Biochemist: The target is a bacterial CMP/dCMP-type deaminase domain-containing protein: MMPTLNQFSVMLPSWIEKQVDFDATYSSDSQKLQLAIDLSGWNVDNESGGPFGAAVFDDGSGQLIAVGVNRAVPELCSTAHAEIMAVSLAQKRLQLYRLDLARDRRFILASSAQPCSMCFGALLWSGISRLIYGADRDQVMRIGGFEEGPLPENWQAECEKRRILVEEPFLQKEACEVLKRYNLKNGIVY

The starting design is a 66-residue minibinder: SLTPVEQLAILAKEFADATGAAKKAAYAKVLKFVLDNDIGNKEMKELKEKHGFDLRGDVKKFLASQ

The predicted pose of the binder on its target:
């Protein structure tokens, strides 16, 4: 039996430092979302977690602030979803517990897939102003078999009430190809 | 016409039976089909239950040998 712990940590895979150029600028939504999709694919190909990737950008400048990939199984931490990793690391990097506390800046979350109920909830307190995503809930559940949890019927309206603009999904083919590759490789479903 | 799962069964058989370079070629056909079609857990389950192929198990074993 493990002793009681008073802290925990979750780490991005080591390949992030080689694959991601944190000095690069992502000026279009397509470039931002493609990075999240690429992260999901790299996580599959490196066998470092589930088929999900996310990134936080400065919406105005296109500066990459932080990235995330799913780490639930490797880090023994069911809350270590790509979106949680990306938002948490962005908040730590900027030293803000909410990103909307940054004056004169707005932040966008790009996720390879529609957030599950947990990540949707995290988004509401994150200080993110805009969400772009690839694979929708039905695609994630049908292709990957992942449980997405309960969402409000109009989860987009709940985001918009909190000044979080949710864009229509795009690059869905590219995002779903990662899910299909993960499924074919007999990836762990959590 | 054949359903997507019936078409995948043909490819899964070719992959299971193939060896050496032919197995790599058969894997490439399986991958292309999966990417070009809407193949998920339901289709993989039907493939195993109705057609007798554990495609994902076969793929995992093949990739581990590469």
């Amino acid at each position: 039996m493990m002793p009681t712990l008073n802290q925990f940590s979750v780490m991005l895979p080591s390949w992030i430092e080689k694959q991601v150029d944190f000095d690069a600028t992502y000026s279009s939504d397509s470039q931002k979302l493609q990075l999240a999709i690429d992260l999901s694919g790299w996580n599959v190909d490196n066998e470092s977690g589930g088929p999900f990737g996310a990134a936080v950008f400065d919406d105005g400048s296109g500066q990459l602030i932080a990235v995330g990939v799913n780490r639930a199984v490797p880090e023994l931490c069911s809350t270590a979803h790509a979106e949680i990793m990306a938002v948490s690391l962005a908040q730590k990097r900027l030293q803000l517990y909410r990103l909307d506390l940054a004056r004169d800046r707005r932040f966008i979350l790009a996720s390879s897939a529609q957030p599950c109920s947990m990540c949707f909830g995290a988004l509401l307190w994150s200080g993110i102003s805009r969400l772009i995503y690839g694979a929708d809930r039905d695609q994630v559940m049908r292709i990957g078999g992942f449980e997405e949890g309960p969402l409000p019927e109009n989860w987009q309206a709940e985001c918009e009430k909190r000044r979080i603009l949710v864009e229509e999904p795009f690059l869905q083919k590219e995002a779903c190809e990662v899910l299909k590759r993960y499924n074919l490789k007999n990836g762990i479903v959590y | 016409s054949l359903t997507p799962v019936e078409q995948l069964a043909i490819l899964a058989k070719e992959f299971a039976d193939a060896t050496g370079a032919a197995k790599k070629a058969a894997y490439a056909k399986v991958l292309k089909f999966v990417l070009d079609n809407d193949i998920g857990n339901k289709e993989m389950k039907e493939l195993k239950e109705k057609h007798g192929f554990d495609l994902r198990g076969d793929v995992k074993k093949f990739l581990a040998s590469q």

Where do they meet?

Structural biologist: Mainly along the target helix that carries Glu177, Lys180, Asn183, Leu184 and Lys185. Binder Val30, Leu31, Val34, Met44, Leu55, Arg56 and Val59 gather around target Leu184, while binder Asp38 and Asn41 reach a neighboring stretch around target Arg142. All structures and outcomes here are computed rather than measured, with each replacement judged by a prediction of the interface.

Biochemist: Call the best design so far the reference, beginning with this one. What does V30I+V34E do?

Structural biologist: It ranks far worse. Both valines, in the binder's second helix, lie against target Leu184, and Val34 also meets target Lys180. The variant cannot be placed reliably. A charge beside the leucine may be costly, but the bulkier isoleucine could also contribute.

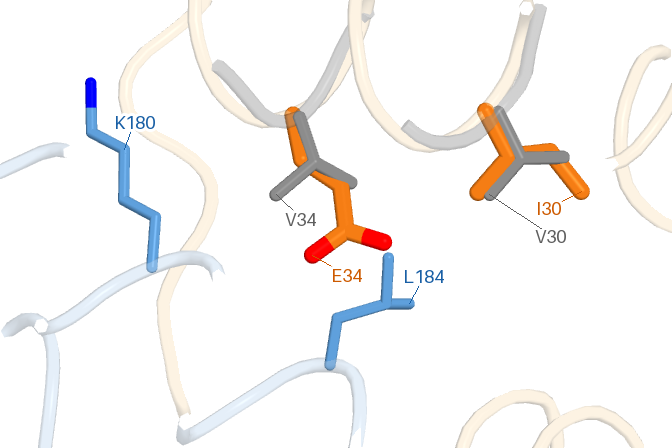
V30I+V34E overlaid on the reference pose near target Lys180 and Leu184, with old side chains gray, new ones orange and target residues blue. The close-ups each come from a single predicted structure, whose polar contacts are dashed; the description keeps to bonds found in a majority of the models.

Biochemist: And L35F+K60V?

Structural biologist: That pair is predicted to diminish binding sharply. Binder Leu35 rests against target Glu177 and hydrogen-bonds through its backbone to target Lys180, while binder Lys60 only grazes target Asn186. With no dependable structure for the variant, neither replacement can be singled out.

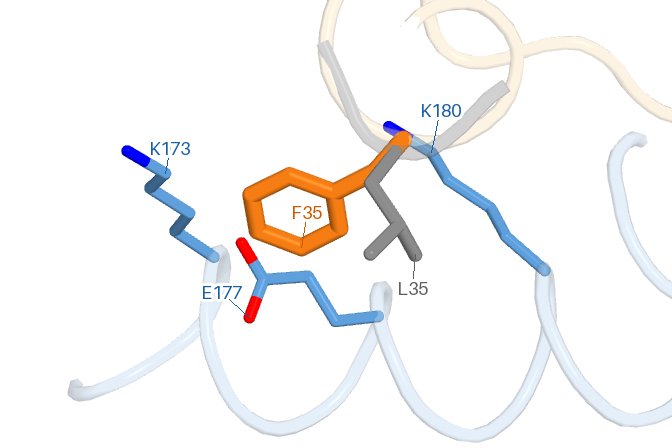
L35F overlaid on the reference pose, with target Lys173, Glu177 and Lys180.

Biochemist: What about G57E alone?

Structural biologist: It is far inferior by the score. Gly57, in the binder's fourth helix, has no consistent target contact, and the variant's placement is uncertain, so the contacts do not explain the drop.

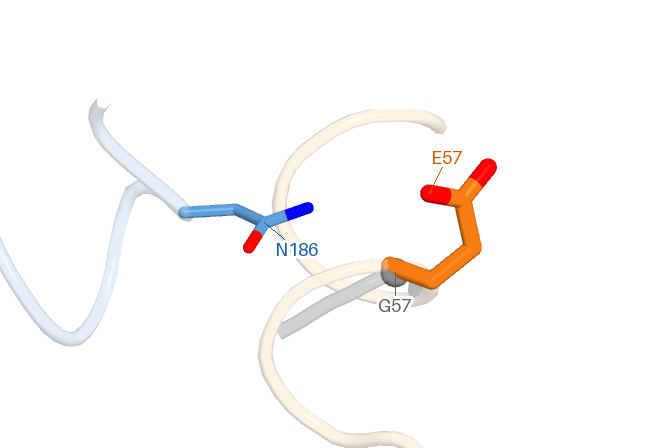
G57E superimposed on the reference pose beside target Asn186.

Biochemist: How does L31T+D38F+V59I fare?

Structural biologist: Far worse in rank, with no trustworthy docking. Phenylalanine cannot keep the salt bridge from binder loop residue Asp38 to target Arg142, and the other replacements reshape the cluster around target Leu184. Any of these could matter.

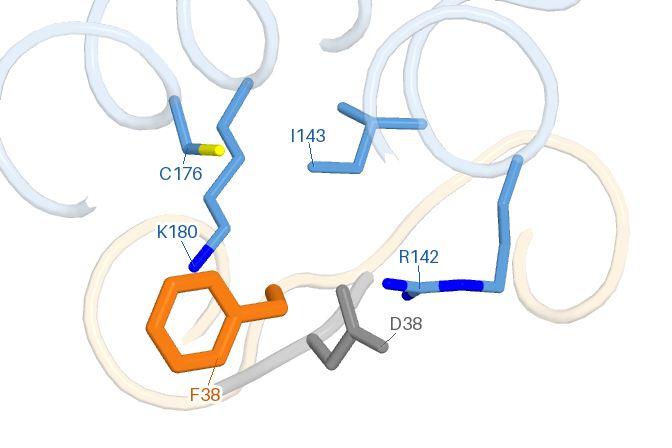
D38F overlaid on the reference pose, with target Arg142, Ile143, Cys176 and Lys180.

Biochemist: What happens with D38E+M44S?

Structural biologist: Predicted binding diminishes greatly, and the binder finds no reliable position. Glutamate keeps the charge that pairs with target Arg142 but lengthens its reach. Serine removes most of the third-helix side chain that touches target Leu184.

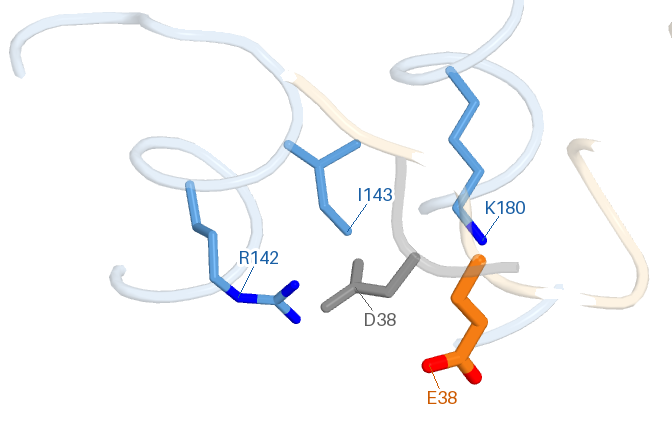
D38E with target Arg142, Ile143 and Lys180.

Biochemist: And M44K?

Structural biologist: This variant also ranks far worse. Its contacts are uncertain, but lysine brings a charge to where methionine meets target Leu184, which suggests that this spot prefers an uncharged surface.

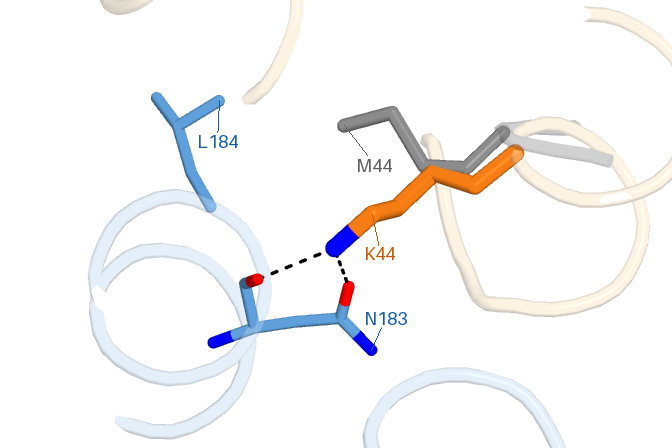
M44K with target Asn183 and Leu184.

Biochemist: Where does V30L+I39F land?

Structural biologist: About level with the reference, so it is not kept. Binder positions 30, 31 and 44 lose their packing against target Leu184, and binder Val34 leaves target Lys180. In the binder's loop, Phe39 skims target Ile143 and Asn183, where isoleucine skims Ile143 and Lys180. Nothing in the contacts clearly offsets the losses.

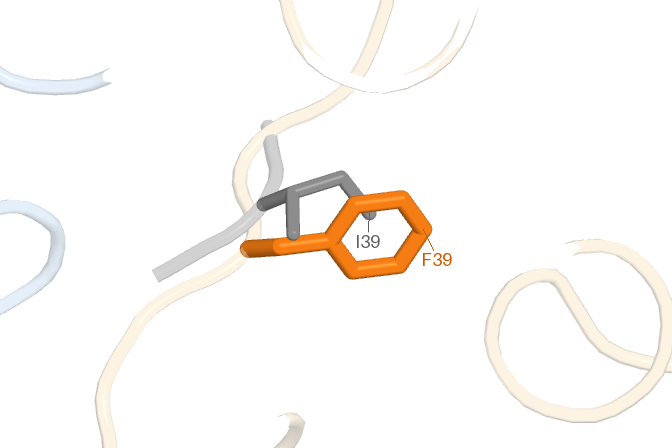
I39F, with no target residue near enough to be drawn.

Biochemist: What does L63Q do?

Structural biologist: By the score it is far inferior, and its placement is unresolved. Leu63, in the binder's fourth helix, leans on target Lys185. Lysine has a long hydrocarbon stem, which leucine probably suits better than a polar amide does.

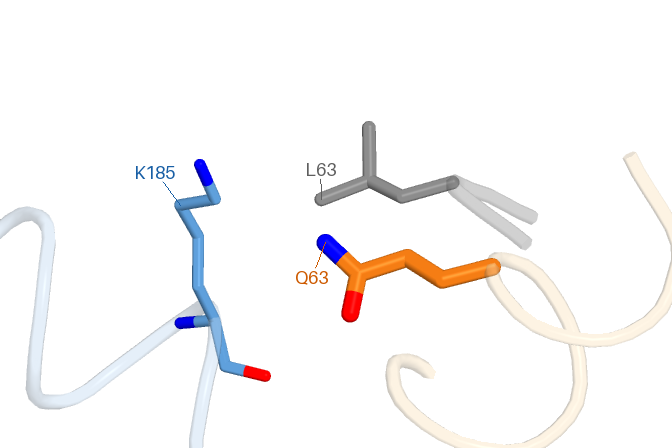
L63Q beside target Lys185.

Biochemist: And I39F+L63F?

Structural biologist: It ranks far worse, again without a reliable structure. Binder Ile39 makes only glancing contacts, and I39F is tolerated alongside V30L, so suspicion falls on the ring replacing leucine against target Lys185. However, L63F is not tested alone.

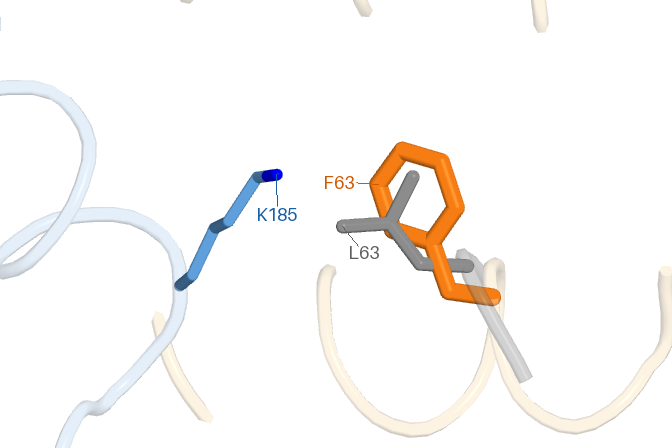
L63F superimposed on the reference pose beside target Lys185.

Biochemist: How about N41Q+A64P?

Structural biologist: This pair ranks better and becomes the reference. Asn41, in the binder's third helix, hydrogen-bonds to target Asn183 and the backbones of Arg142 and Gly144. The longer glutamine keeps those bonds, adds one to the target Ile143 backbone and settles against Gly144 and Gly145. Binder Arg56 also gains a hydrogen bond to target Asn183. Since binder Pro64 merely brushes target Glu47, glutamine is the likelier contributor, though the two are not separated.

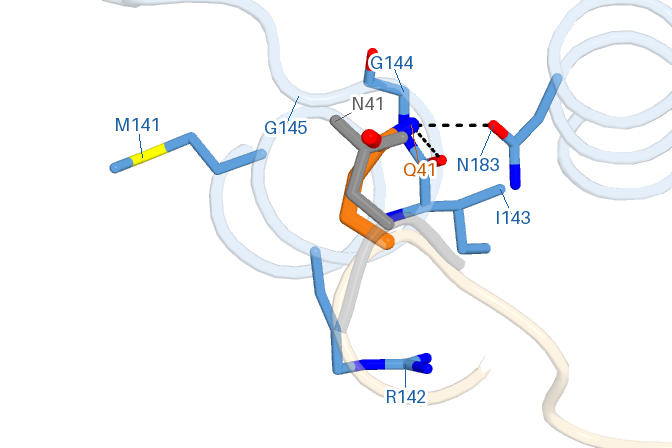
N41Q with target Met141 through Gly145 and Asn183.

Biochemist: What does M44Y do on that background?

Structural biologist: It is predicted to boost binding and is carried forward. Tyrosine contacts target Leu184, as methionine does. Its broad ring may cover the leucine better, without the charge that lysine brings.

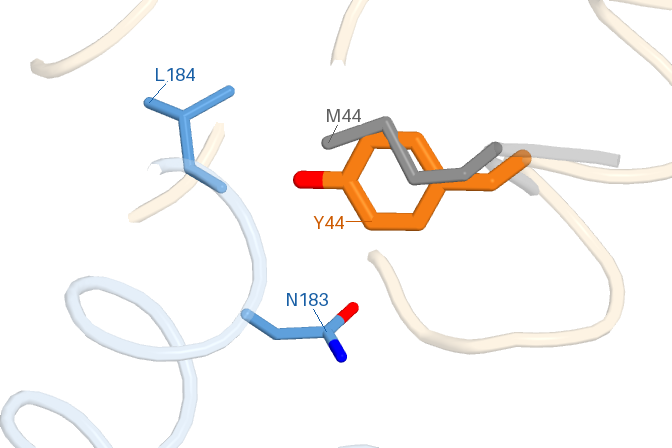
M44Y with target Asn183 and Leu184.

Biochemist: And L35F+I39T?

Structural biologist: Far inferior by the score. It enlarges the binder side chain against target Glu177 and puts a smaller, polar one near target Ile143 and Lys180. No dependable arrangement emerges to show which matters.

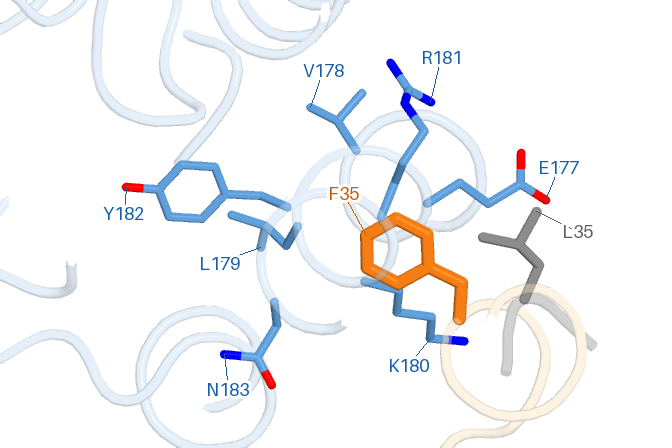
L35F overlaid on the reference pose, with target Glu177 through Asn183.

Biochemist: How does L31E+K42P compare?

Structural biologist: It is superior by the score, so both replacements stay. Binder Glu31 still lies against target Leu184, presumably through its methylene groups, and binder Pro42 lightly touches target Arg142, where lysine has no steady contact. Binder Tyr27 joins the packing around Leu184, and binder Glu43 gains a salt bridge to Arg142, although Gln41 loses its hydrogen bond to target Gly144. Proline may help set the start of the third helix, but its effect is not isolated.

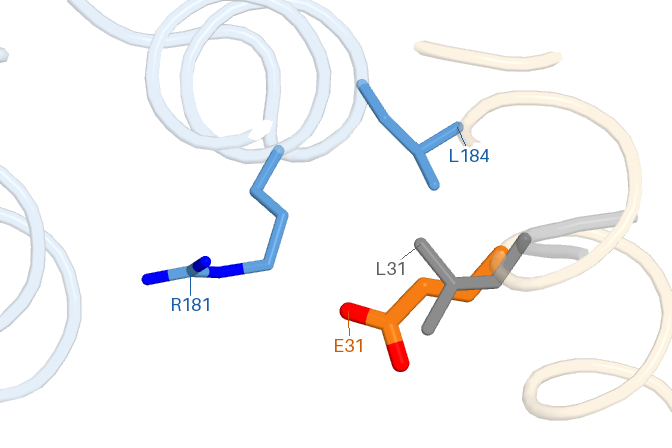
L31E with target Arg181 and Leu184.

Biochemist: What about A21E+G57E+F62W?

Structural biologist: The variant ranks better and is the new reference. Binder Glu57 hydrogen-bonds to target Asn186, which glycine only grazes. Binder positions 21 and 62 make no consistent target contact before or after, and binder Gln66 loses a backbone hydrogen bond to target Glu47. G57E alone ranks far worse in the starting design, so its effect seems to depend on the accompanying or earlier replacements.

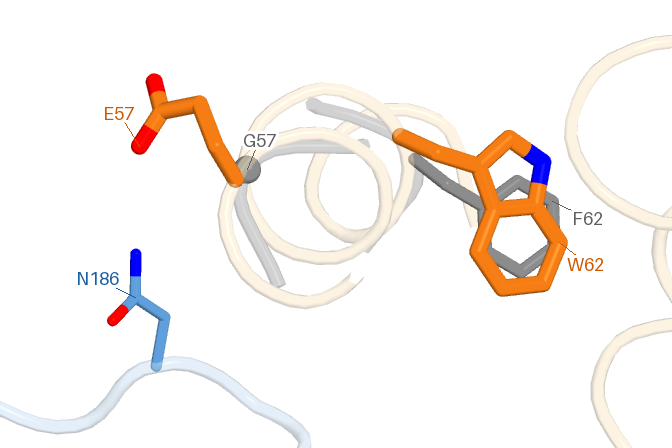
G57E+F62W with target Asn186.

Biochemist: And Q41H?

Structural biologist: It is predicted to diminish binding. Histidine retains only the backbone-to-backbone bond with target Arg142, giving up glutamine's contacts with Ile143, Gly144, Gly145 and Asn183. A rigid ring probably cannot reach where the flexible amide does.

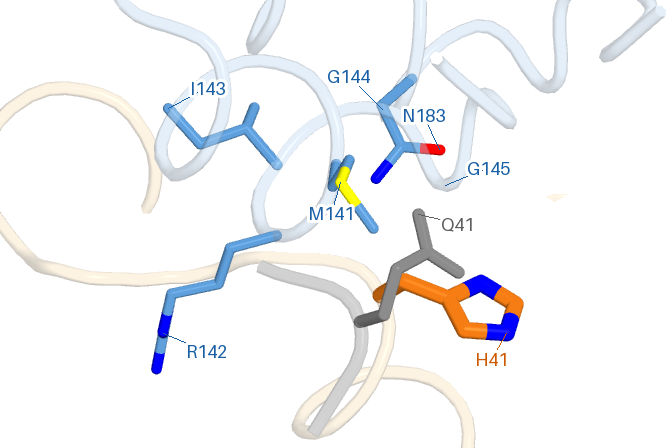
Q41H with target Met141 through Gly145 and Asn183.

Biochemist: What comes of Y27I+Q41Y?

Structural biologist: It ranks far worse. Binder Tyr41 likewise keeps only the backbone bond to target Arg142. Binder positions 27 and 59 lose contact with target Leu184, though binder Tyr44 regains a contact there that has lapsed in the reference. Both parts of the site are disturbed, which may explain the larger drop.

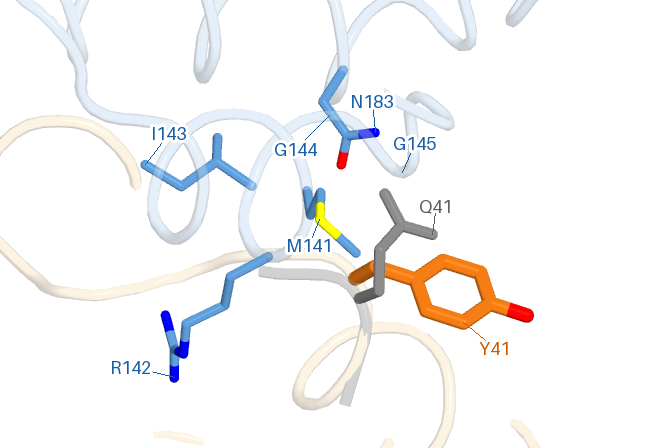
Q41Y with target Met141 through Gly145 and Asn183.

Biochemist: How does L35F do by itself?

Structural biologist: It is inferior by the score. Phenylalanine preserves the contact with target Glu177 and the backbone bond to Lys180, and adds packing against target Lys180 and Arg181. The contacts therefore do not explain the loss, but every variant containing L35F ranks worse, suggesting that the ring fits poorly.

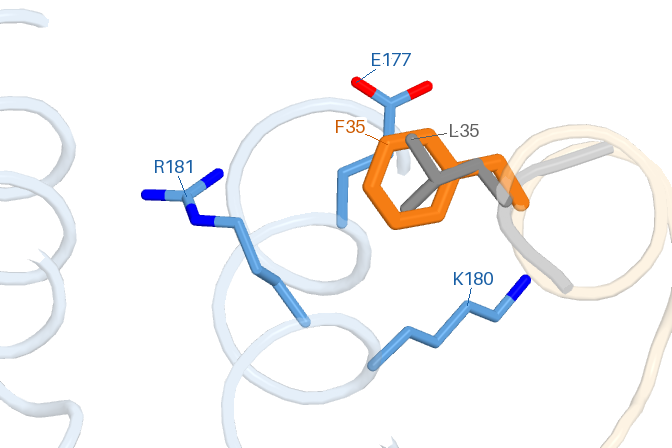
L35F with target Glu177, Lys180 and Arg181.

Biochemist: Which design is best overall?

Structural biologist: The one carrying A21E+L31E+N41Q+K42P+M44Y+G57E+F62W+A64P, which ranks far better than the start and has a confidently predicted interface: SLTPVEQLAILAKEFADATGEAKKAAYAKVEKFVLDNDIGQPEYKELKEKHGFDLREDVKKWLPSQ

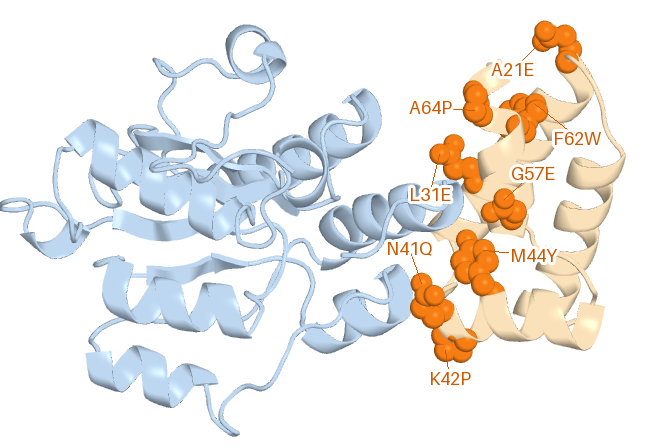
The final complex, with the target pale blue, the binder pale orange and side chains that differ from the start as orange spheres.

Biochemist: So what does this target want from a binder?

Structural biologist: The predictions favor a largely nonpolar cradle for target Leu184, formed by binder Tyr27, Val30, Leu55, Val59 and probably the stem of Glu31. On either side, they favor leucine at binder position 35 against target Glu177, and at 63 against target Lys185. Binder Val34 and the backbones of Leu35 and Asn37 hold target Lys180. Tyrosine is preferred at binder position 44, although its contact does not persist in the final model.

Around that core, they favor polar partners: the flexible amide of binder Gln41 for target Ile143 through Gly145 and Asn183, acidic binder Asp38 and Glu43 for target Arg142, and binder Arg56 for Asn183. Target Asn186 meets binder Arg56, Lys60 and Glu57, with that glutamate accepted only in the later background.

They disfavor rings at binder positions 35 and 41, lysine at 44 and glutamine at 63. Glutamate at 34, serine at 44 and phenylalanine at 38 or 63 also look risky, but that evidence comes only from combined replacements.